# Mutating a minibinder against V-type ATP synthase subunit E

The target is V-type ATP synthase subunit E from Geobacteraceae, possibly a single domain of it.

Target sequence: MGRRELLEALEREGLEAMAAITARGAAEEERLRSGAEERREELLHEHELQRELLCSDLKRTIMAGASRETSLIRLRAEHALSQRLHERARICLKQLHGGKGGRIFRALVAELPVLPWHTIRVAPGDAALASAHFPDATIIPDETVTGGVKAATADGSLTVDNTLETRLERIWPDLLPNLMAELRGRTS

Starting binder: MEEILERLKEFAKERGEDFGEPFDKAMALFLYAAFGGAVEEASEEDFEELFELVREIREEYDEEFS

Predicted starting complex, target first:
Amino acid sequence: MGRRELLEALEREGLEAMAAITARGAAEEERLRSGAEERREELLHEHELQRELLCSDLKRTIMAGASRETSLIRLRAEHALSQRLHERARICLKQLHGGKGGRIFRALVAELPVLPWHTIRVAPGDAALASAHFPDATIIPDETVTGGVKAATADGSLTVDNTLETRLERIWPDLLPNLMAELRGRTS
Amino acid sequence: MEEILERLKEFAKERGEDFGEPFDKAMALFLYAAFGGAVEEASEEDFEELFELVREIREEYDEEFS
Repeated sequence: MGRRELLEALEREGLEAMAAITARGAAEEERLRSGAEERREELLHEHELQRELLCSDLKRTIMAGASRETSLIRLRAEHALSQRLHERARICLKQLHGGKGGRIFRALVAELPVLPWHTIRVAPGDAALASAHFPDATIIPDETVTGGVKAATADGSLTVDNTLETRLERIWPDLLPNLMAELRGRTS
Repeated sequence: MEEILERLKEFAKERGEDFGEPFDKAMALFLYAAFGGAVEEASEEDFEELFELVREIREEYDEEFS
């Protein structure tokens, strides 16, 4: 092997080594770019899925909140209506009782237990009837009583309230829920 | 209570009305609340007043909730 042939072989080997380094560098650069592109696409897809999930959850939360608010508005309106119904019932009860004479007063008094009643509270218009019925009792005309009777024993140990106001309150818990359910059932 | 309830139902039928059992029972309870043991003293005018009240309640509900 001559000196010229050795130098040419070394130059050829150097060029091949440089080409190999360059090719490996280019392959590494392409791998990095391809991997970065794949990672970018994965992140974009993950972000899109996360955005869709968040939008779906937010929509569901908003719809649930709107449903709750609608239910509360209806409950408040039904409560306000029930207050008006109670007042109308009170007025109606008073009107039905009014102008019926002593027979109704006596019937409500007859519901009292047989006891030595000392104090008798009645509507002012019933005071004469009450005096006749309880000649030994103190009759107190009471503007807050619209009908019926409130009675107490001498020591105050027993009190019975059989006024129209109390009679309405006794029936109201049974009456109102059934009426409201019937009213709701009509609104289809 | 059953007797006054039947009278209310009969009068409603004569007037061509059907208020439904919850309202019929409510009207009967109102009559007992007002009259006690004298509930037989209830007149057709008393029934008509209750019928008008029920009609007003239903109309008001329908205006607010329909």

All structures here are computed rather than measured, so every effect on binding is a prediction.

## S43D/R58I

In the starting binder, the initial template, S43 grazes target K100, and R58 lies against target L183 and R186. Does S43D/R58I improve predicted affinity?

Result: No, it holds about steady, and the template stays. D43 forms a salt bridge with target K100, while I58 removes a like-charge pairing but makes little contact. Gains and losses may cancel.

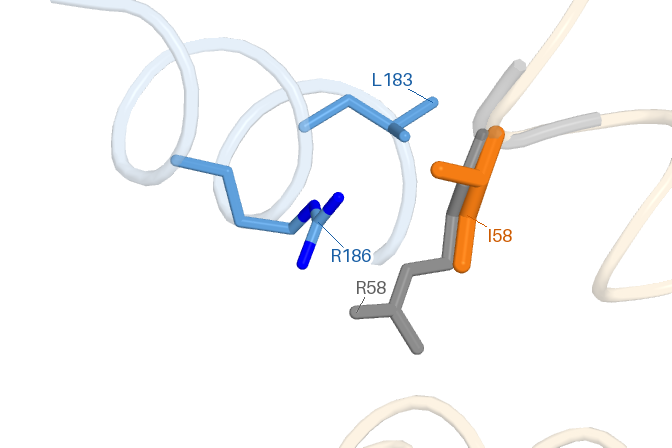
R58I beside target L183 and R186, with the old side chain gray, the new one orange and target residues blue. Dashes in these pictures mark polar contacts in a single prediction; a bond that most other predictions lack is treated as absent in the text.

## L29W/F65Y

Binder L29 rests on target L175, and F65 on target R74, A77 and E78. Would L29W/F65Y bind any differently from the template?

Result: No, essentially no differently in the model. W29 only brushes target I171, and Y65 target A77 and L81, suggesting that the old contacts are dispensable.

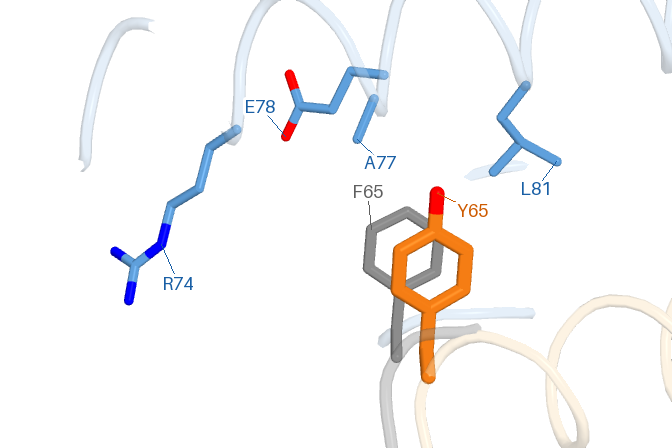
F65Y with target R74, A77, E78 and L81.

## P22N/K25Y/E49I

Binder P22 meets target E182, K25 has no lasting contact, and E49 skims target Q95 and L96. Might P22N/K25Y/E49I be expected to bind more poorly?

Result: No; it is predicted to bind better and becomes the template. N22 and Y25 both reach target N178, N22 adds a backbone hydrogen bond to target E182, and I49 settles against target Q95 and L96. Broader packing probably helps, though no mutation can be credited alone.

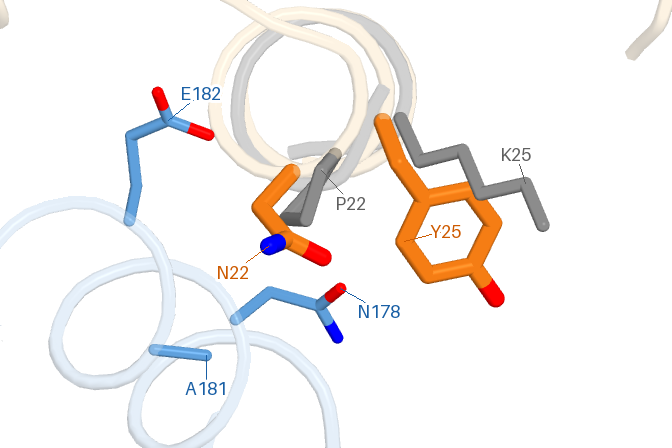
P22N/K25Y with target N178, A181 and E182.

## F30L/Y32K

Binder F30 sits against target A89, L93 and L175, while Y32 makes a backbone hydrogen bond to target R167. Is binding enhanced by F30L/Y32K?

Result: Yes, predicted binding is enhanced, and this mutant becomes the template. L30 retains target L93 and L175, and K32 keeps the backbone bond. Binder G37 gains a backbone bond to target E111, and D46 replaces E41 as the salt-bridge partner of target R103. Smaller side chains may let the second helix seat better.

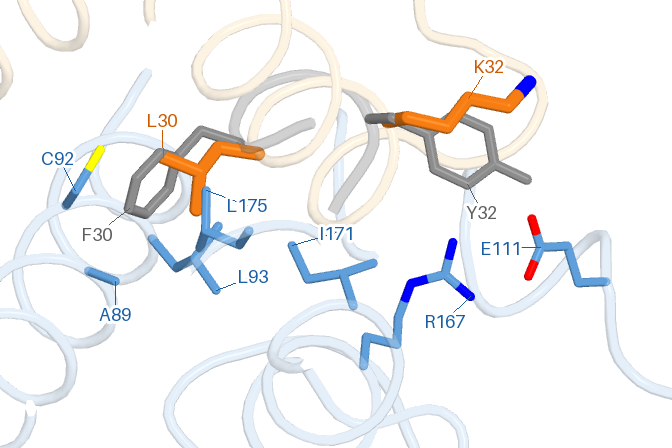
F30L/Y32K with target L93, E111, R167 and L175.

## L29T/Y61H

Binder L29 contacts target D174 and L175, and Y61 target L81 and L183. Can L29T/Y61H improve affinity?

Result: No, computed affinity is steady. T29 shifts to target I171, and H61 hydrogen-bonds to target T187 and the L183 backbone. New polar contacts may offset lost packing.

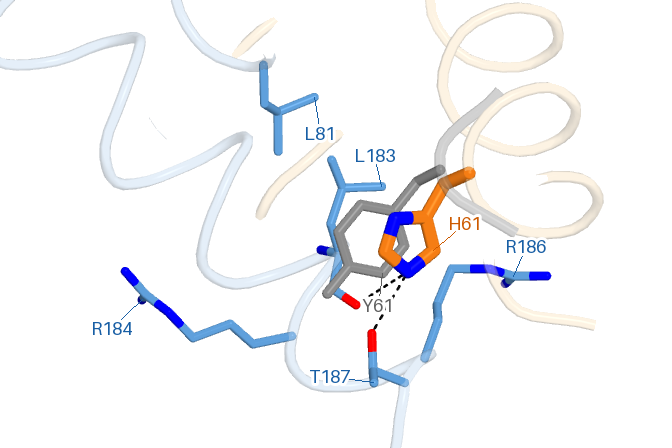
Y61H with target L81, L183 and T187.

## A33Q/I57E

Binder A33 touches target I171 and makes a backbone bond to R167; binder I57 nestles among target L85, L179 and L183. Would A33Q/I57E change how the template binds?

Result: Yes, it is predicted to bind more weakly. Q33 keeps alanine's contacts, while E57 trades target L179 and L183 for salt bridges to R84 and R88. These probably fail to repay the cost of placing a charge among leucines.

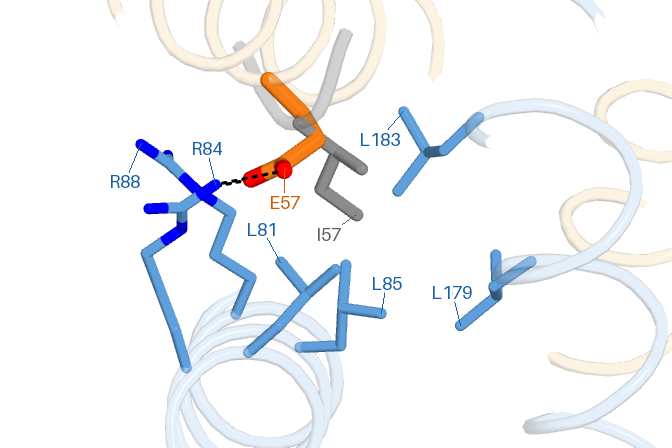
I57E with target R84, L85, R88, L179 and L183.

## A33Y/A42E

Binder A33 lies by target R167 and I171, and loop residue A42 grazes target R103. Might A33Y/A42E bind more poorly?

Result: Yes, poorer binding is expected. Y33 still meets target I171, but binder positions 32 and 33 both lose their backbone bonds to target R167. E42 finds no stable partner. The bulky ring may hold the helix end away.

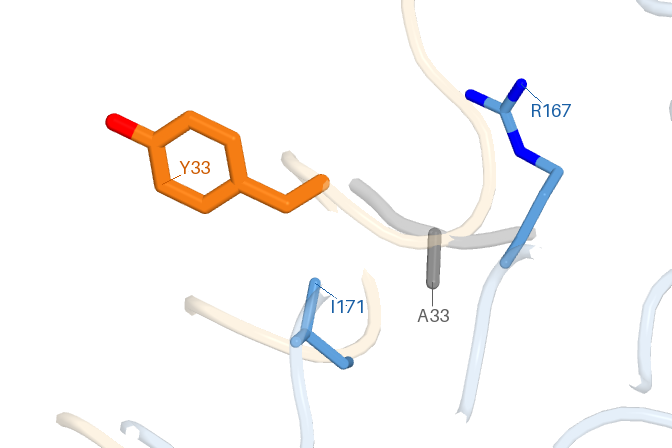
A33Y with target R167 and I171.

## F19Y/F23I/A34P

Binder F19 brushes target E182, F23 covers target L179, E182 and L183, and A34 meets target L96. Is binding enhanced by F19Y/F23I/A34P?

Result: No, modelled binding is diminished. Y19 makes no lasting contact and I23 loses target L183, although P34 adds target L93. Reduced coverage at 23 or proline straining the helix could be responsible.

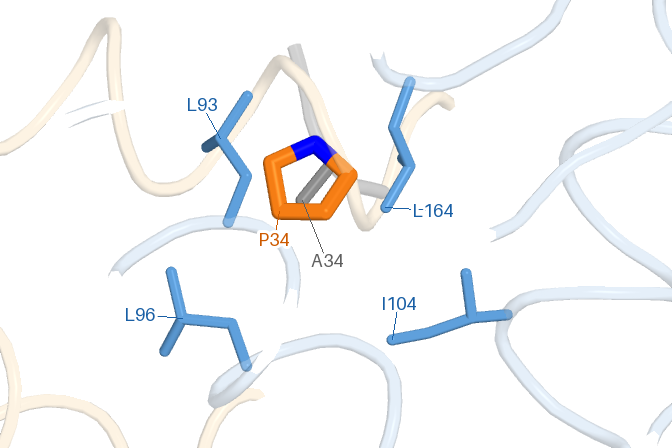
A34P with target L93, L96, I104 and L164.

## A34Q/F35L/R58K

Binder A34 touches target L96, F35 leans on target R103 and I104, and R58 pairs with target E182. Does A34Q/F35L/R58K improve affinity?

Result: No, predicted affinity drops sharply. Q34 pushes among target L93, L96, I104 and L164, making hydrogen bonds to the target backbone. L35 keeps its predecessor's partners, while K58 loses the salt bridge and approaches the positive target R186. A polar amide crowded among nonpolar residues is a plausible cause, as is charge repulsion.

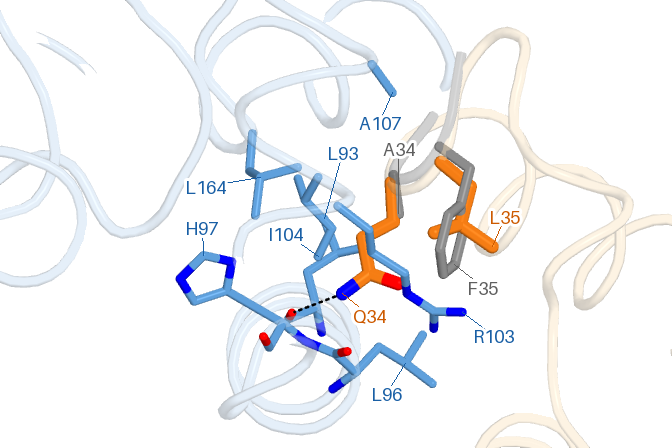
A34Q/F35L with target L93, L96, R103, I104 and L164.

## E41Y/I49K

Binder E41 skims target R103, and I49 rests on target Q95 and L96. Would E41Y/I49K bind any differently?

Result: No, the prediction is essentially unchanged. Y41 lies against target R103 and makes a backbone bond to K100. K49 retains target L96, perhaps because lysine's hydrocarbon stem can stand in for isoleucine.

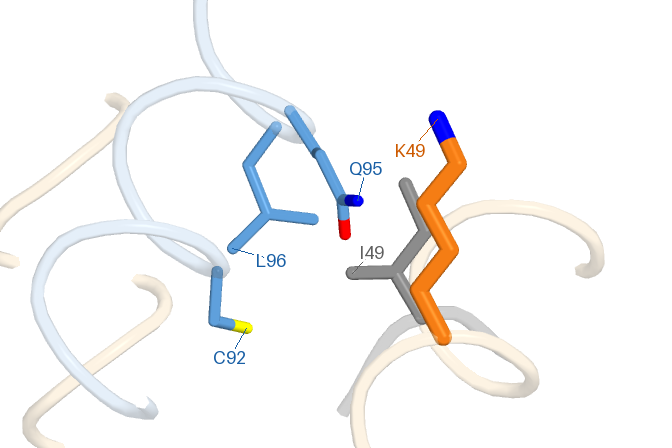
I49K with target C92, Q95 and L96.

## D46S/F65T

Binder D46 touches target L96 and pairs with R103; binder F65 contacts target A77. Might D46S/F65T be expected to bind more poorly?

Result: No; similar binding is expected. S46 only grazes target L96 and K100, and T65 has no regular partner. Neither the salt bridge nor the ring seems essential, though shifted packing by binder F35 and E41 may compensate.

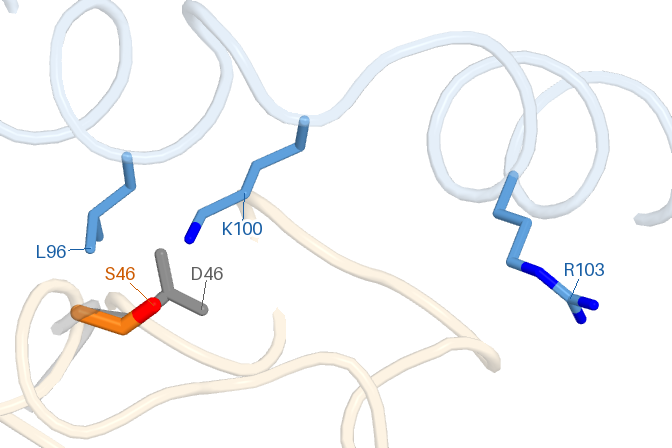
D46S with target L96, K100 and R103.

## L30Q/D46G

Binder L30 sits against target L93 and L175, and D46 against target L96 and R103. Is binding enhanced by L30Q/D46G?

Result: No, predicted binding is greatly diminished. The mutant cannot be placed reliably on the target, so contacts offer no explanation. Glutamine probably suits the leucine patch poorly, and glycine may loosen the third helix.

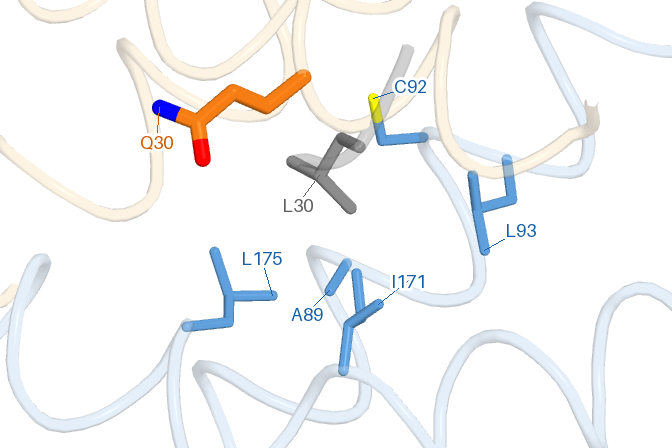
L30Q overlaid on the template's pose, with target A89, L93 and L175.

## L30N/Y61K/F65N

Binder L30 meets target L93 and L175, Y61 target L81 and L183, and F65 target A77. Can L30N/Y61K/F65N improve affinity?

Result: No, computed affinity falls steeply, again without a dependable bound structure. Since position 65 tolerates threonine, suspicion falls on the polar residue at 30, and possibly on lysine at 61.

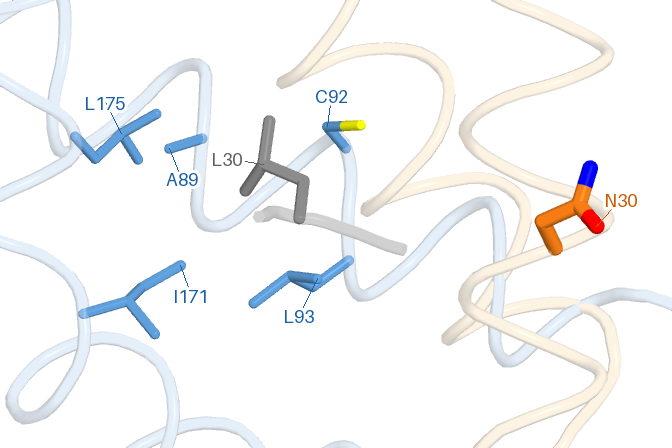
L30N overlaid on the template's pose, with target L93, I171 and L175.

## A26I/S43P/E64Q

Binder A26 touches target L179, S43 brushes target R103, and E64 forms a salt bridge with target R84. Would A26I/S43P/E64Q bind any differently?

Result: Yes, more weakly in the model. I26 adds target L175 and N178, P43 makes only glancing contacts, and Q64 hydrogen-bonds to target R84. Crowding at 26, a stiffer loop or the lost salt bridge could each contribute.

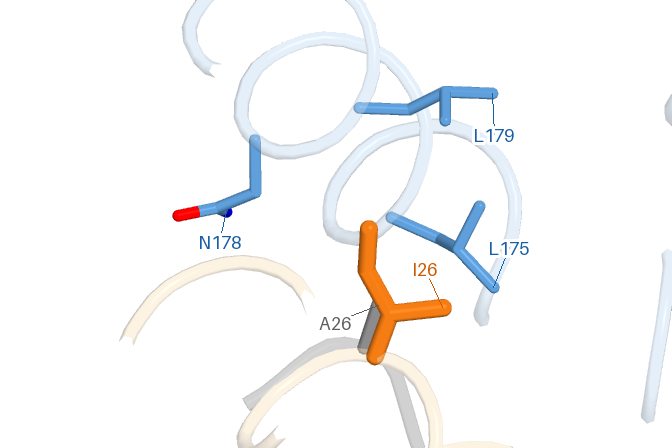
A26I with target L175, N178 and L179.

## A26I/A42W/L53W

Binder A26 faces target L179, A42 skims target R103, and L53 lies along target R88 and C92. Might A26I/A42W/L53W bind more poorly?

Result: Yes, poorer binding is predicted. I26 again adds target L175 and N178, W42 hardly engages, and W53 adds target A89 and a bond to the R88 backbone. Binder N22, F23 and G37 lose contacts, so the extra bulk may pry its neighbors away.

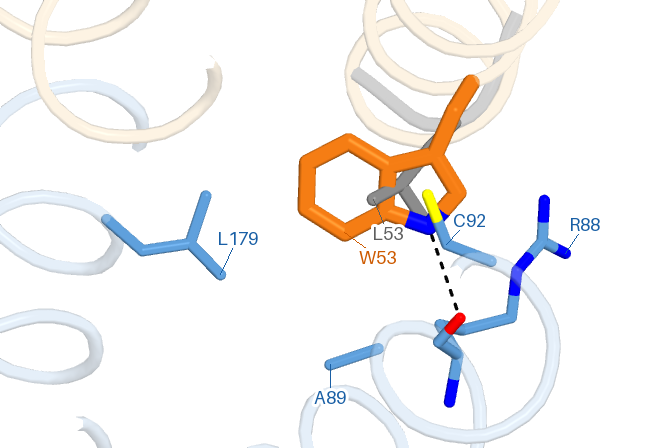
L53W with target R88, A89, C92 and L179.

## What does this target want from a binder?

The best predicted design carries P22N/K25Y/F30L/Y32K/E49I: MEEILERLKEFAKERGEDFGENFDYAMALLLKAAFGGAVEEASEEDFEILFELVREIREEYDEEFS

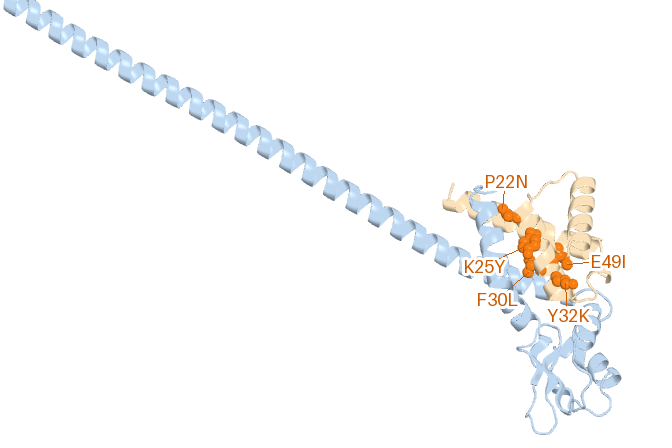
The final complex, with the target pale blue, the binder pale orange and side chains that differ from the start as orange spheres.

The predictions favor a nonpolar face across the binder's second and third helices: F23 and I57 against target L179 and L183, L30 against target L93 and L175, and L53 by target C92. They also favor keeping alanine at binder positions 26, 33 and 34, along with the backbone bond from 33 to target R167. Around this core, the best design sets N22 and Y25 against target N178 and offers glutamates to target R84 and R88. Binder positions 29, 49 and 65 appear more forgiving.

The models argue against polar residues at 30, charge at 57 and extra bulk at 26, 33, 34 or 53, even when contacts increase. Because every mutant combines changes, each of these preferences remains an inference.